# Fitting a helical minibinder to a DUF4440 domain-containing protein

The chemical problem at this site is how to cover exposed aliphatic and aromatic side chains without stranding the amides, carboxylates and backbone groups among them. The target is a DUF4440 domain-containing protein, and the binder has 76 residues in three helices. All structures and binding effects here are computed rather than measured, so they may be mistaken.

Target sequence: MTGASAPPVVEYSPPTEEDLAAIRQIVADTESAYNTNDAELMTKHFARNATVVNAMGVTLSGVDAIVEATRQGLAGFLRDEHVRYDLLDVLFVRPDVALAYKGARATDAEGNLLDAEHVMKVLYVVVKEDGRWWTVARHHTLVR

Starting binder: SEEKKEKFKQMVLELIEEYKKVKNKEELSKFLEKNIGFIFFQPHILPRIKLTPEEEKEIQKINRALDRDIKEARKQ

Predicted structure:
Amino acid sequence: MTGASAPPVVEYSPPTEEDLAAIRQIVADTESAYNTNDAELMTKHFARNATVVNAMGVTLSGVDAIVEATRQGLAGFLRDEHVRYDLLDVLFVRPDVALAYKGARATDAEGNLLDAEHVMKVLYVVVKEDGRWWTVARHHTLVR
Amino acid sequence: SEEKKEKFKQMVLELIEEYKKVKNKEELSKFLEKNIGFIFFQPHILPRIKLTPEEEKEIQKINRALDRDIKEARKQ
Repeated sequence: MTGASAPPVVEYSPPTEEDLAAIRQIVADTESAYNTNDAELMTKHFARNATVVNAMGVTLSGVDAIVEATRQGLAGFLRDEHVRYDLLDVLFVRPDVALAYKGARATDAEGNLLDAEHVMKVLYVVVKEDGRWWTVARHHTLVR
Repeated sequence: SEEKKEKFKQMVLELIEEYKKVKNKEELSKFLEKNIGFIFFQPHILPRIKLTPEEEKEIQKINRALDRDIKEARKQ
């Protein structure tokens, strides 16, 4: 007999196929941007007050700080680095709020995997505002 | 390639040495402006370079200090 409340399953269906496609595109744009060194594309979807935490616990707050760091990294030491991203799961916690889970592996310039397993896992918190999805937080975990 | 891994290791070591020379808020601001891209994205190369345990300890300490300094600079 279940007399006490159990923890709920918090899960919504995506409101439309376009909403799910938009979230997939946010992750796809970050992969394409990394591989083409395109800082504008990499940061296109950040809300103005977004935060990003790197795998060593360093936080950047605000889209301007994120753009500057991204431009320097992609133009500099990451110029010849390539990745493959896998969207592992998307959980809609509200019709207009979703959690997207990304795994990352390095590749060579031809797209051949250099990592057998994901070496970085990333959480995106995305929010729909006036018909458009924005990344408000991105958080990295180094898989060792 | 081993050449690329060694170059990335040298970049990490140079960042540490440069940060040790920072003495005040003006120097910190210049250091961050110059290096924020590397500071933020260096975890992407760490799995591929061989650091001694002492070097790993230093980079962890520096990242913790940098996170504090970045937060402090933003409050100004």

Each round mutates the working design, meaning the best binder so far.

## Round 1: E33A/I36N

E33A/I36N is predicted to loosen the binder's hold on the target. In helix 2, both original residues hydrogen-bond through their backbones to target Q72, and I36 also rests against target L60 and A69. The replacements only graze the surface. Trading a hydrophobic contact for an amide is a plausible cost, though either mutation could contribute. The starting binder stays.

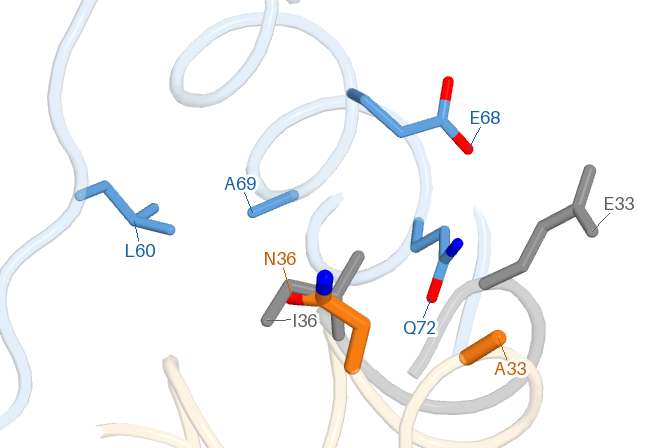
I36N and E33A near target L60, E68, A69 and Q72, with old side chains gray, new ones orange and target residues blue. Here and below, any dashes link polar atoms that lie close in one sampled model; the text goes by what most predictions agree on, which may be fewer bonds.

## Round 2: Q60R/N63S

The Q60R/N63S variant is expected to be better able to bind. On helix 3, position 60 only brushes target M56 before and after. Binder N63 lies against target M56 and V58, while the smaller serine keeps just M56. These contacts don't explain the gain. Both mutations enter the working design.

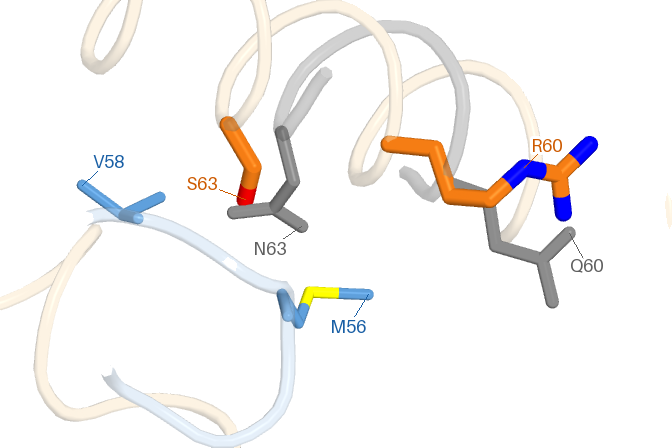
N63S and Q60R beside target M56 and V58.

## Round 3: F38M/P43I

Introducing F38M/P43I sharply decreases predicted affinity. In helix 2, methionine keeps the phenylalanine's contact with target F77. Binder P43 sits on target A55 and M56, whereas isoleucine meets N54, A55, M120 and H140. Elsewhere, binder F8 leaves target F77 and binder F40 leaves target V58. The branched side chain may disturb neighboring packing despite its wider reach, or the lost ring at 38 may matter. Neither mutation is kept.

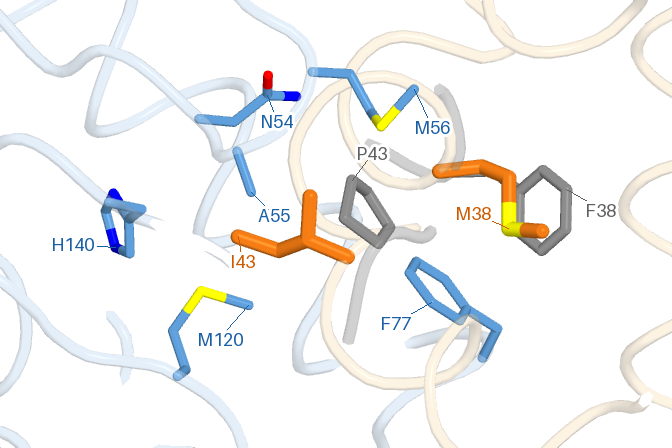
P43I and F38M with target N54, A55, M56, F77, M120 and H140.

## Round 4: G37A/I70L

For this binder, G37A/I70L helps predicted binding. In helix 2, the glycine's backbone hydrogen bond to target Q72 gives way to alanine packing against A69 and Q72. In helix 3, leucine settles onto target L60, which isoleucine only skimmed. Binder R74 gains a hydrogen bond to the backbone of target T59, although binder I36 loses contacts.

Both replacements generally favor helices more than the originals do, so helix stability and closer hydrophobic fit may each contribute. The pair joins the working design.

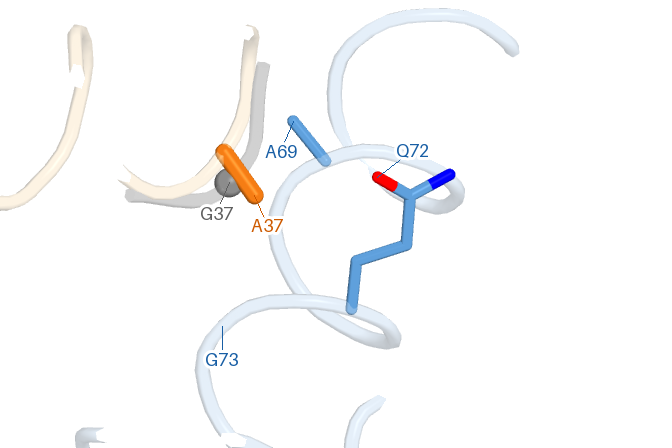
G37A next to target A69, Q72 and G73.

## Round 5: F40K/P43V

The short version for F40K/P43V: much worse predicted binding. Binder F40 covers target strand residues V52, N54, V58 and L60. Lysine retains the backbone hydrogen bond to N54 but covers only V52 and L60, probably a poor setting for a charge. Valine at 43 touches more of the target than proline does, yet binder H44 loses its hydrogen bond to target Y34. The pair is dropped.

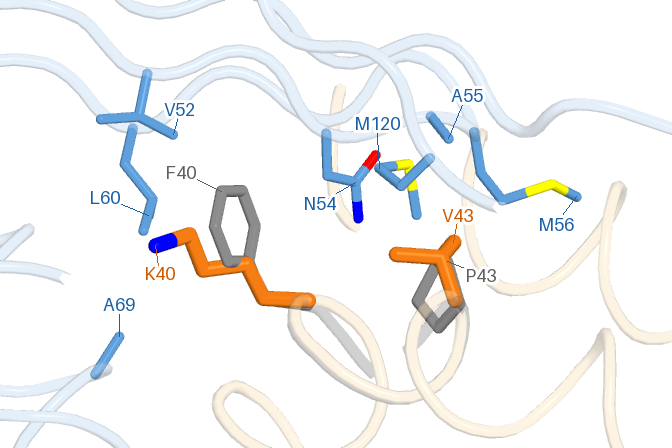
F40K and P43V among target V52, N54, A55, M56, L60, A69 and M120.

## Round 6: F38W/L70G

F38W/L70G leaves the modelled hold far looser than the working design's. Tryptophan still meets target F77, but glycine gives up target L60, and binder R74 loses its bond to target T59. Glycine could both uncover the hydrophobic patch and destabilize helix 3, though the larger ring at 38 may share the blame. Neither goes forward.

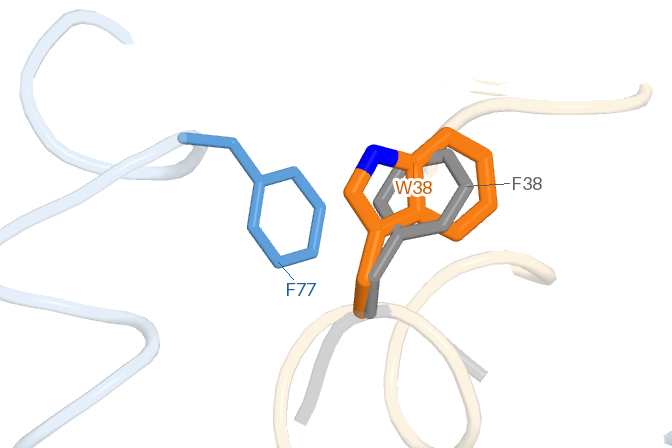
F38W beside target F77.

## Round 7: K61E/R68E

The K61E/R68E variant is expected to bind about as well as the working design, which stays. Neither helix 3 position has a lasting target contact before or after, which probably explains why two charge reversals matter so little.

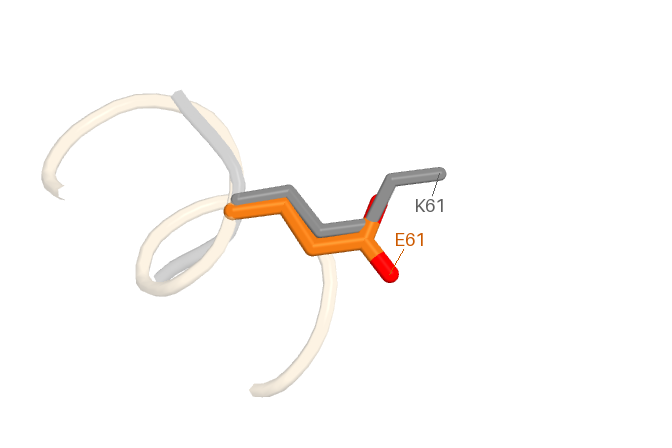
K61E, with no target residue close enough to draw.

## Round 8: A37Q/I45V

Introducing A37Q/I45V lowers computed affinity. Glutamine at 37 keeps target Q72 and reaches G73 and F77, but abandons A69. Further along helix 2, shortening isoleucine to valine nearly removes its contact with target F77. The new contacts apparently fail to repay the lost nonpolar packing, and the pair is set aside.

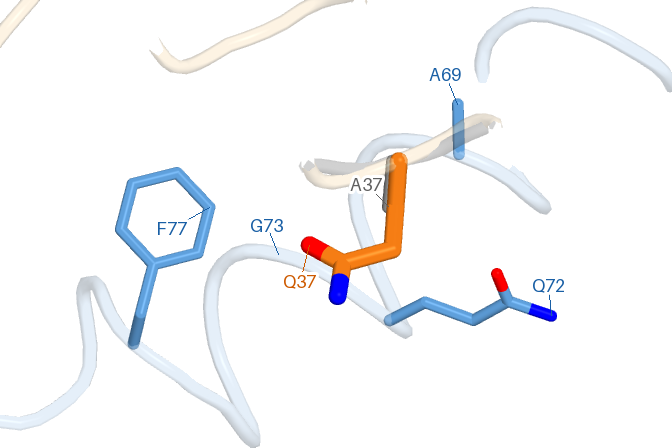
A37Q with target A69, Q72, G73 and F77.

## Round 9: P53E/K71A

P53E/K71A is predicted to be binding-neutral. Old and new residues at these helix 3 positions have no steady partner on the target, so there is presumably little to gain or lose. The working design is unchanged.

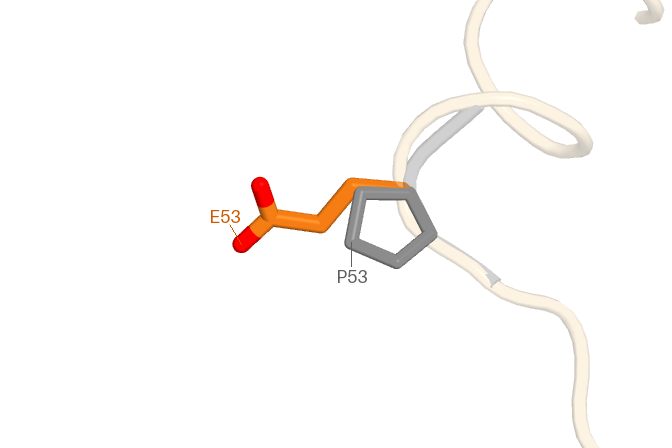
P53E, with no target residue within drawing range.

## Round 10: L66M/D67G

The short version for L66M/D67G: binding is expected to be much worse. Both original helix 3 residues press against target V58, and D67 also hydrogen-bonds to the backbone of target T59. Methionine makes no stable contact, while glycine only brushes V58 and lacks the side chain for that bond. This likely weakens the attachment of helix 3 to the target strand. Both are discarded.

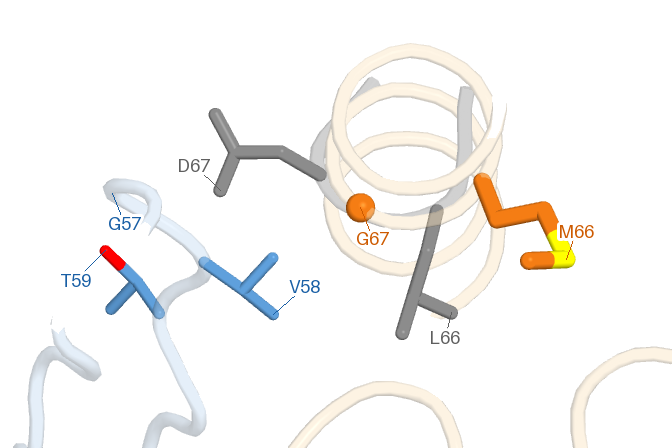
D67G and L66M alongside target G57, V58 and T59.

## Round 11: F8L/I39F

F8L/I39F loosens the predicted grip. On helix 1, F8 leans on target E81, a contact leucine doesn't maintain. Position 39 in helix 2 hardly reaches target N54 with either side chain. Losing the ring at 8 is a reasonable suspect, but contacts also shift elsewhere and nothing isolates it. The working design stands.

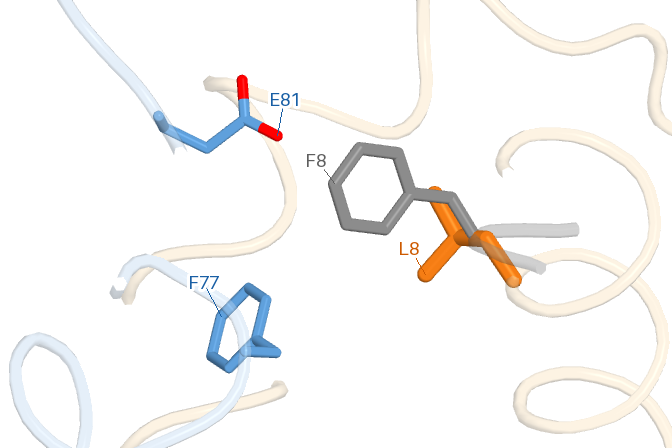
F8L near target F77 and E81.

## Round 12: I59V/K61E

The I59V/K61E variant is modelled as about equally able to bind. Valine in helix 3 largely withdraws from target M56, while binder R60 moves onto that methionine, perhaps compensating. Position 61 again stays clear of the interface. Neither mutation is adopted.

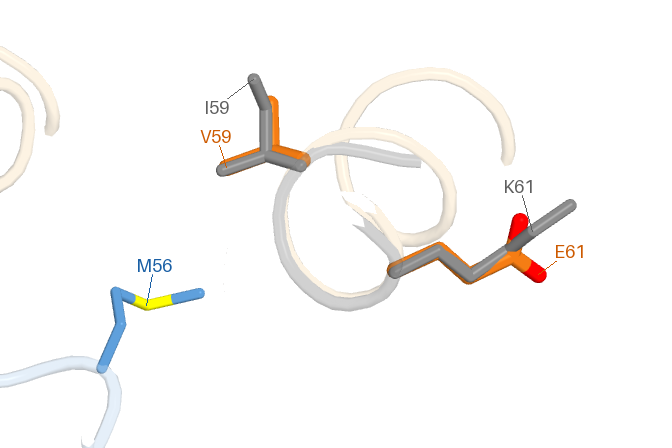
I59V and K61E with target M56.

## Round 13: E6K/D69Y

Introducing E6K/D69Y leaves predicted affinity essentially unchanged. Position 6 in helix 1 and position 69 in helix 3 lack persistent target contacts in both versions, so the added aromatic ring seems to have nothing to cover. The working design stays.

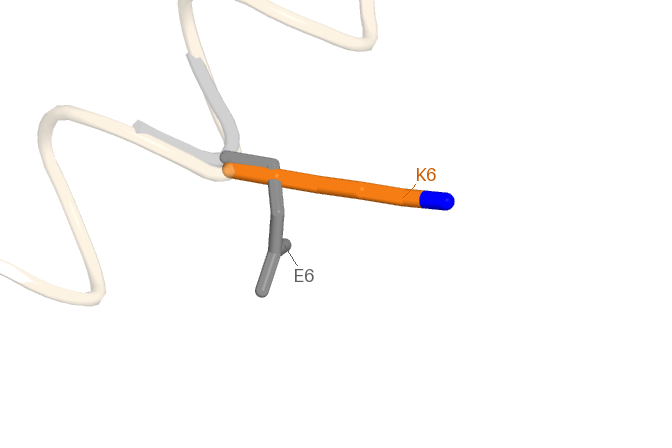
E6K, with no target residue near enough to show.

## Round 14: F38Y/S63Y

For this binder, F38Y/S63Y strongly hinders computed binding. Tyrosine at 38 still contacts target F77, and tyrosine at 63 keeps target M56 while adding V58. Binder I59 loses target M56, and binder P47 loses target V119. The contacts don't readily explain so large a drop, though crowding at 63 or an awkwardly buried hydroxyl at 38 could. The pair is dropped.

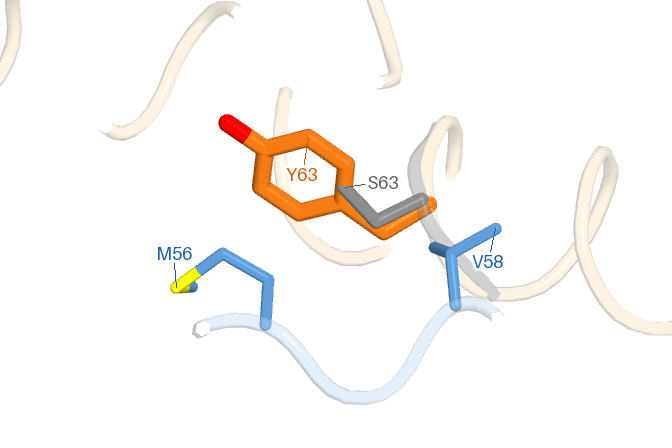
S63Y against target M56 and V58.

## Round 15: I36W/L70S

The short version for I36W/L70S: worse binding is predicted. Tryptophan spreads over target L60, E68 and A69, but binder A37 loses A69, and serine at 70 only skims target T59 and L60. As in round 6, removing L70 accompanies a loss, suggesting that its hydrophobic bulk is useful. Neither mutation is retained.

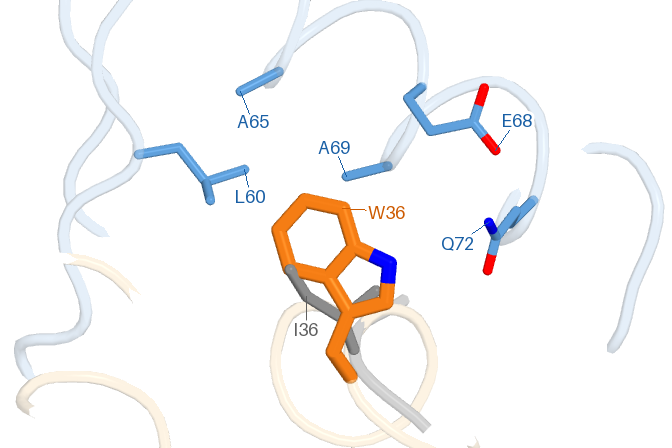
I36W with target L60, A65, E68, A69 and Q72.

## Round 16: F41L/H44F

F41L/H44F leaves the predicted hold about as it was. In helix 2, leucine at 41 keeps target F77 and L78 but gives up A69 and T70. Phenylalanine at 44 exchanges the histidine's hydrogen bond to target Y34 for packing against Y34, L78, M120 and H140. A gain at one position may offset a loss at the other, or both may be tolerated. The working design keeps F41 and H44.

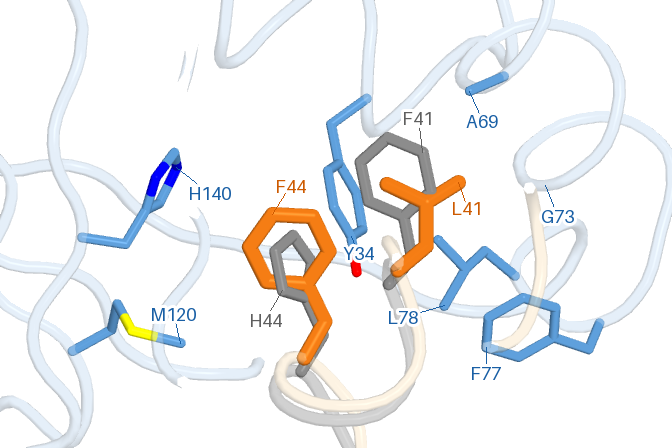
F41L and H44F among target Y34, A69, G73, F77, L78, M120 and H140.

## Round 17: F41K/R48N

The F41K/R48N variant is expected to be far less able to bind. In the working design, F41 nestles among target A69, T70, F77 and L78, and R48, also in helix 2, forms a salt bridge with target D115. The variant cannot be placed reliably, so its contacts are unknown. Putting a charge into a greasy patch while removing an ion pair is a plausible cause. Both are rejected.

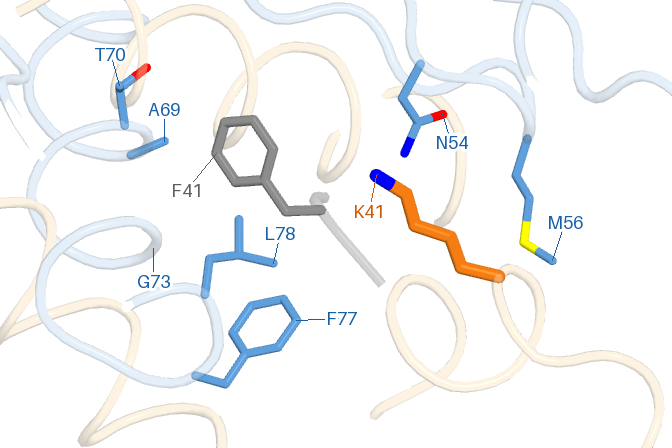
F41K laid onto the earlier design's pose, with target N54, M56, A69, T70, G73, F77 and L78.

## Round 18: P47L/R48K

Introducing P47L/R48K greatly reduces predicted affinity. Binder P47 rests on target V119 and L142, next to the bridge from binder R48 to target D115. Neither replacement holds a contact, and the binder shifts on the target. Keeping the positive charge isn't enough in this pair, so proline's shape, arginine's reach or both may matter. The working design stays.

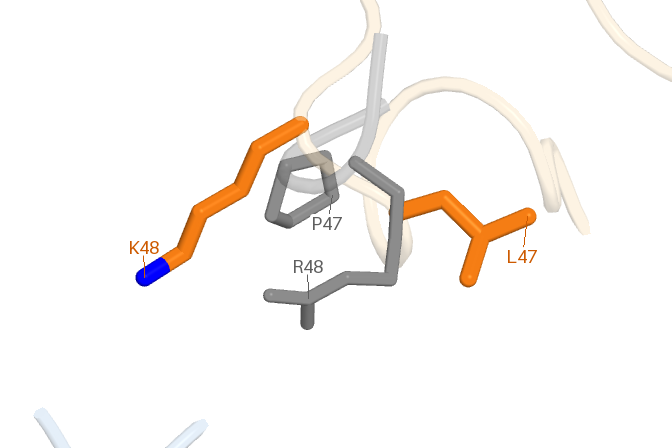
P47L and R48K with the old binder laid onto the new pose and no target residue close enough to draw.

## What this target wants from a binder

The best design is G37A/Q60R/N63S/I70L, from rounds 2 and 4. It is predicted to bind far better than the start, with a confidently modelled interface.

Final binder: SEEKKEKFKQMVLELIEEYKKVKNKEELSKFLEKNIAFIFFQPHILPRIKLTPEEEKEIRKISRALDRDLKEARKQ

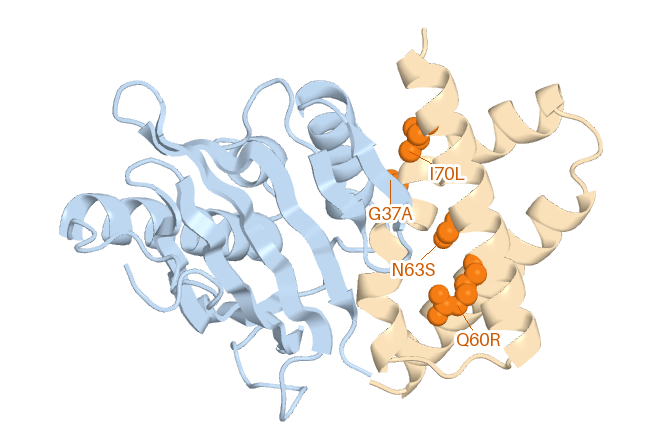
The final complex, with the target pale blue, the binder pale orange and side chains that differ from the start as orange spheres.

Because the mutations come in pairs, preferences at single positions are inferences. On helix 2, the predictions favor a hydrophobic center: F40 over the target strands, F41 against target F77 and L78, and F38 and I45 also meeting F77. Leucine at 41 is tolerated alongside phenylalanine at 44. Around that center, they favor a small alanine at 37, prolines at 43 and 47, and arginine at 48 facing target D115. On helix 1, F8 appears worth keeping.

On helix 3, the predictions favor a small serine at 63 together with R60, leucines at 66 and 70 over target V58 and L60, and D67 and R74 bonding to the backbone of target T59. Binder positions 6, 53, 61, 68, 69 and 71 tolerate the changes tried.

They disfavor lysine at 40 or 41, glycine at 67 or 70, and swaps at 38 or 43, even when the new side chain keeps its partner or touches more of the target.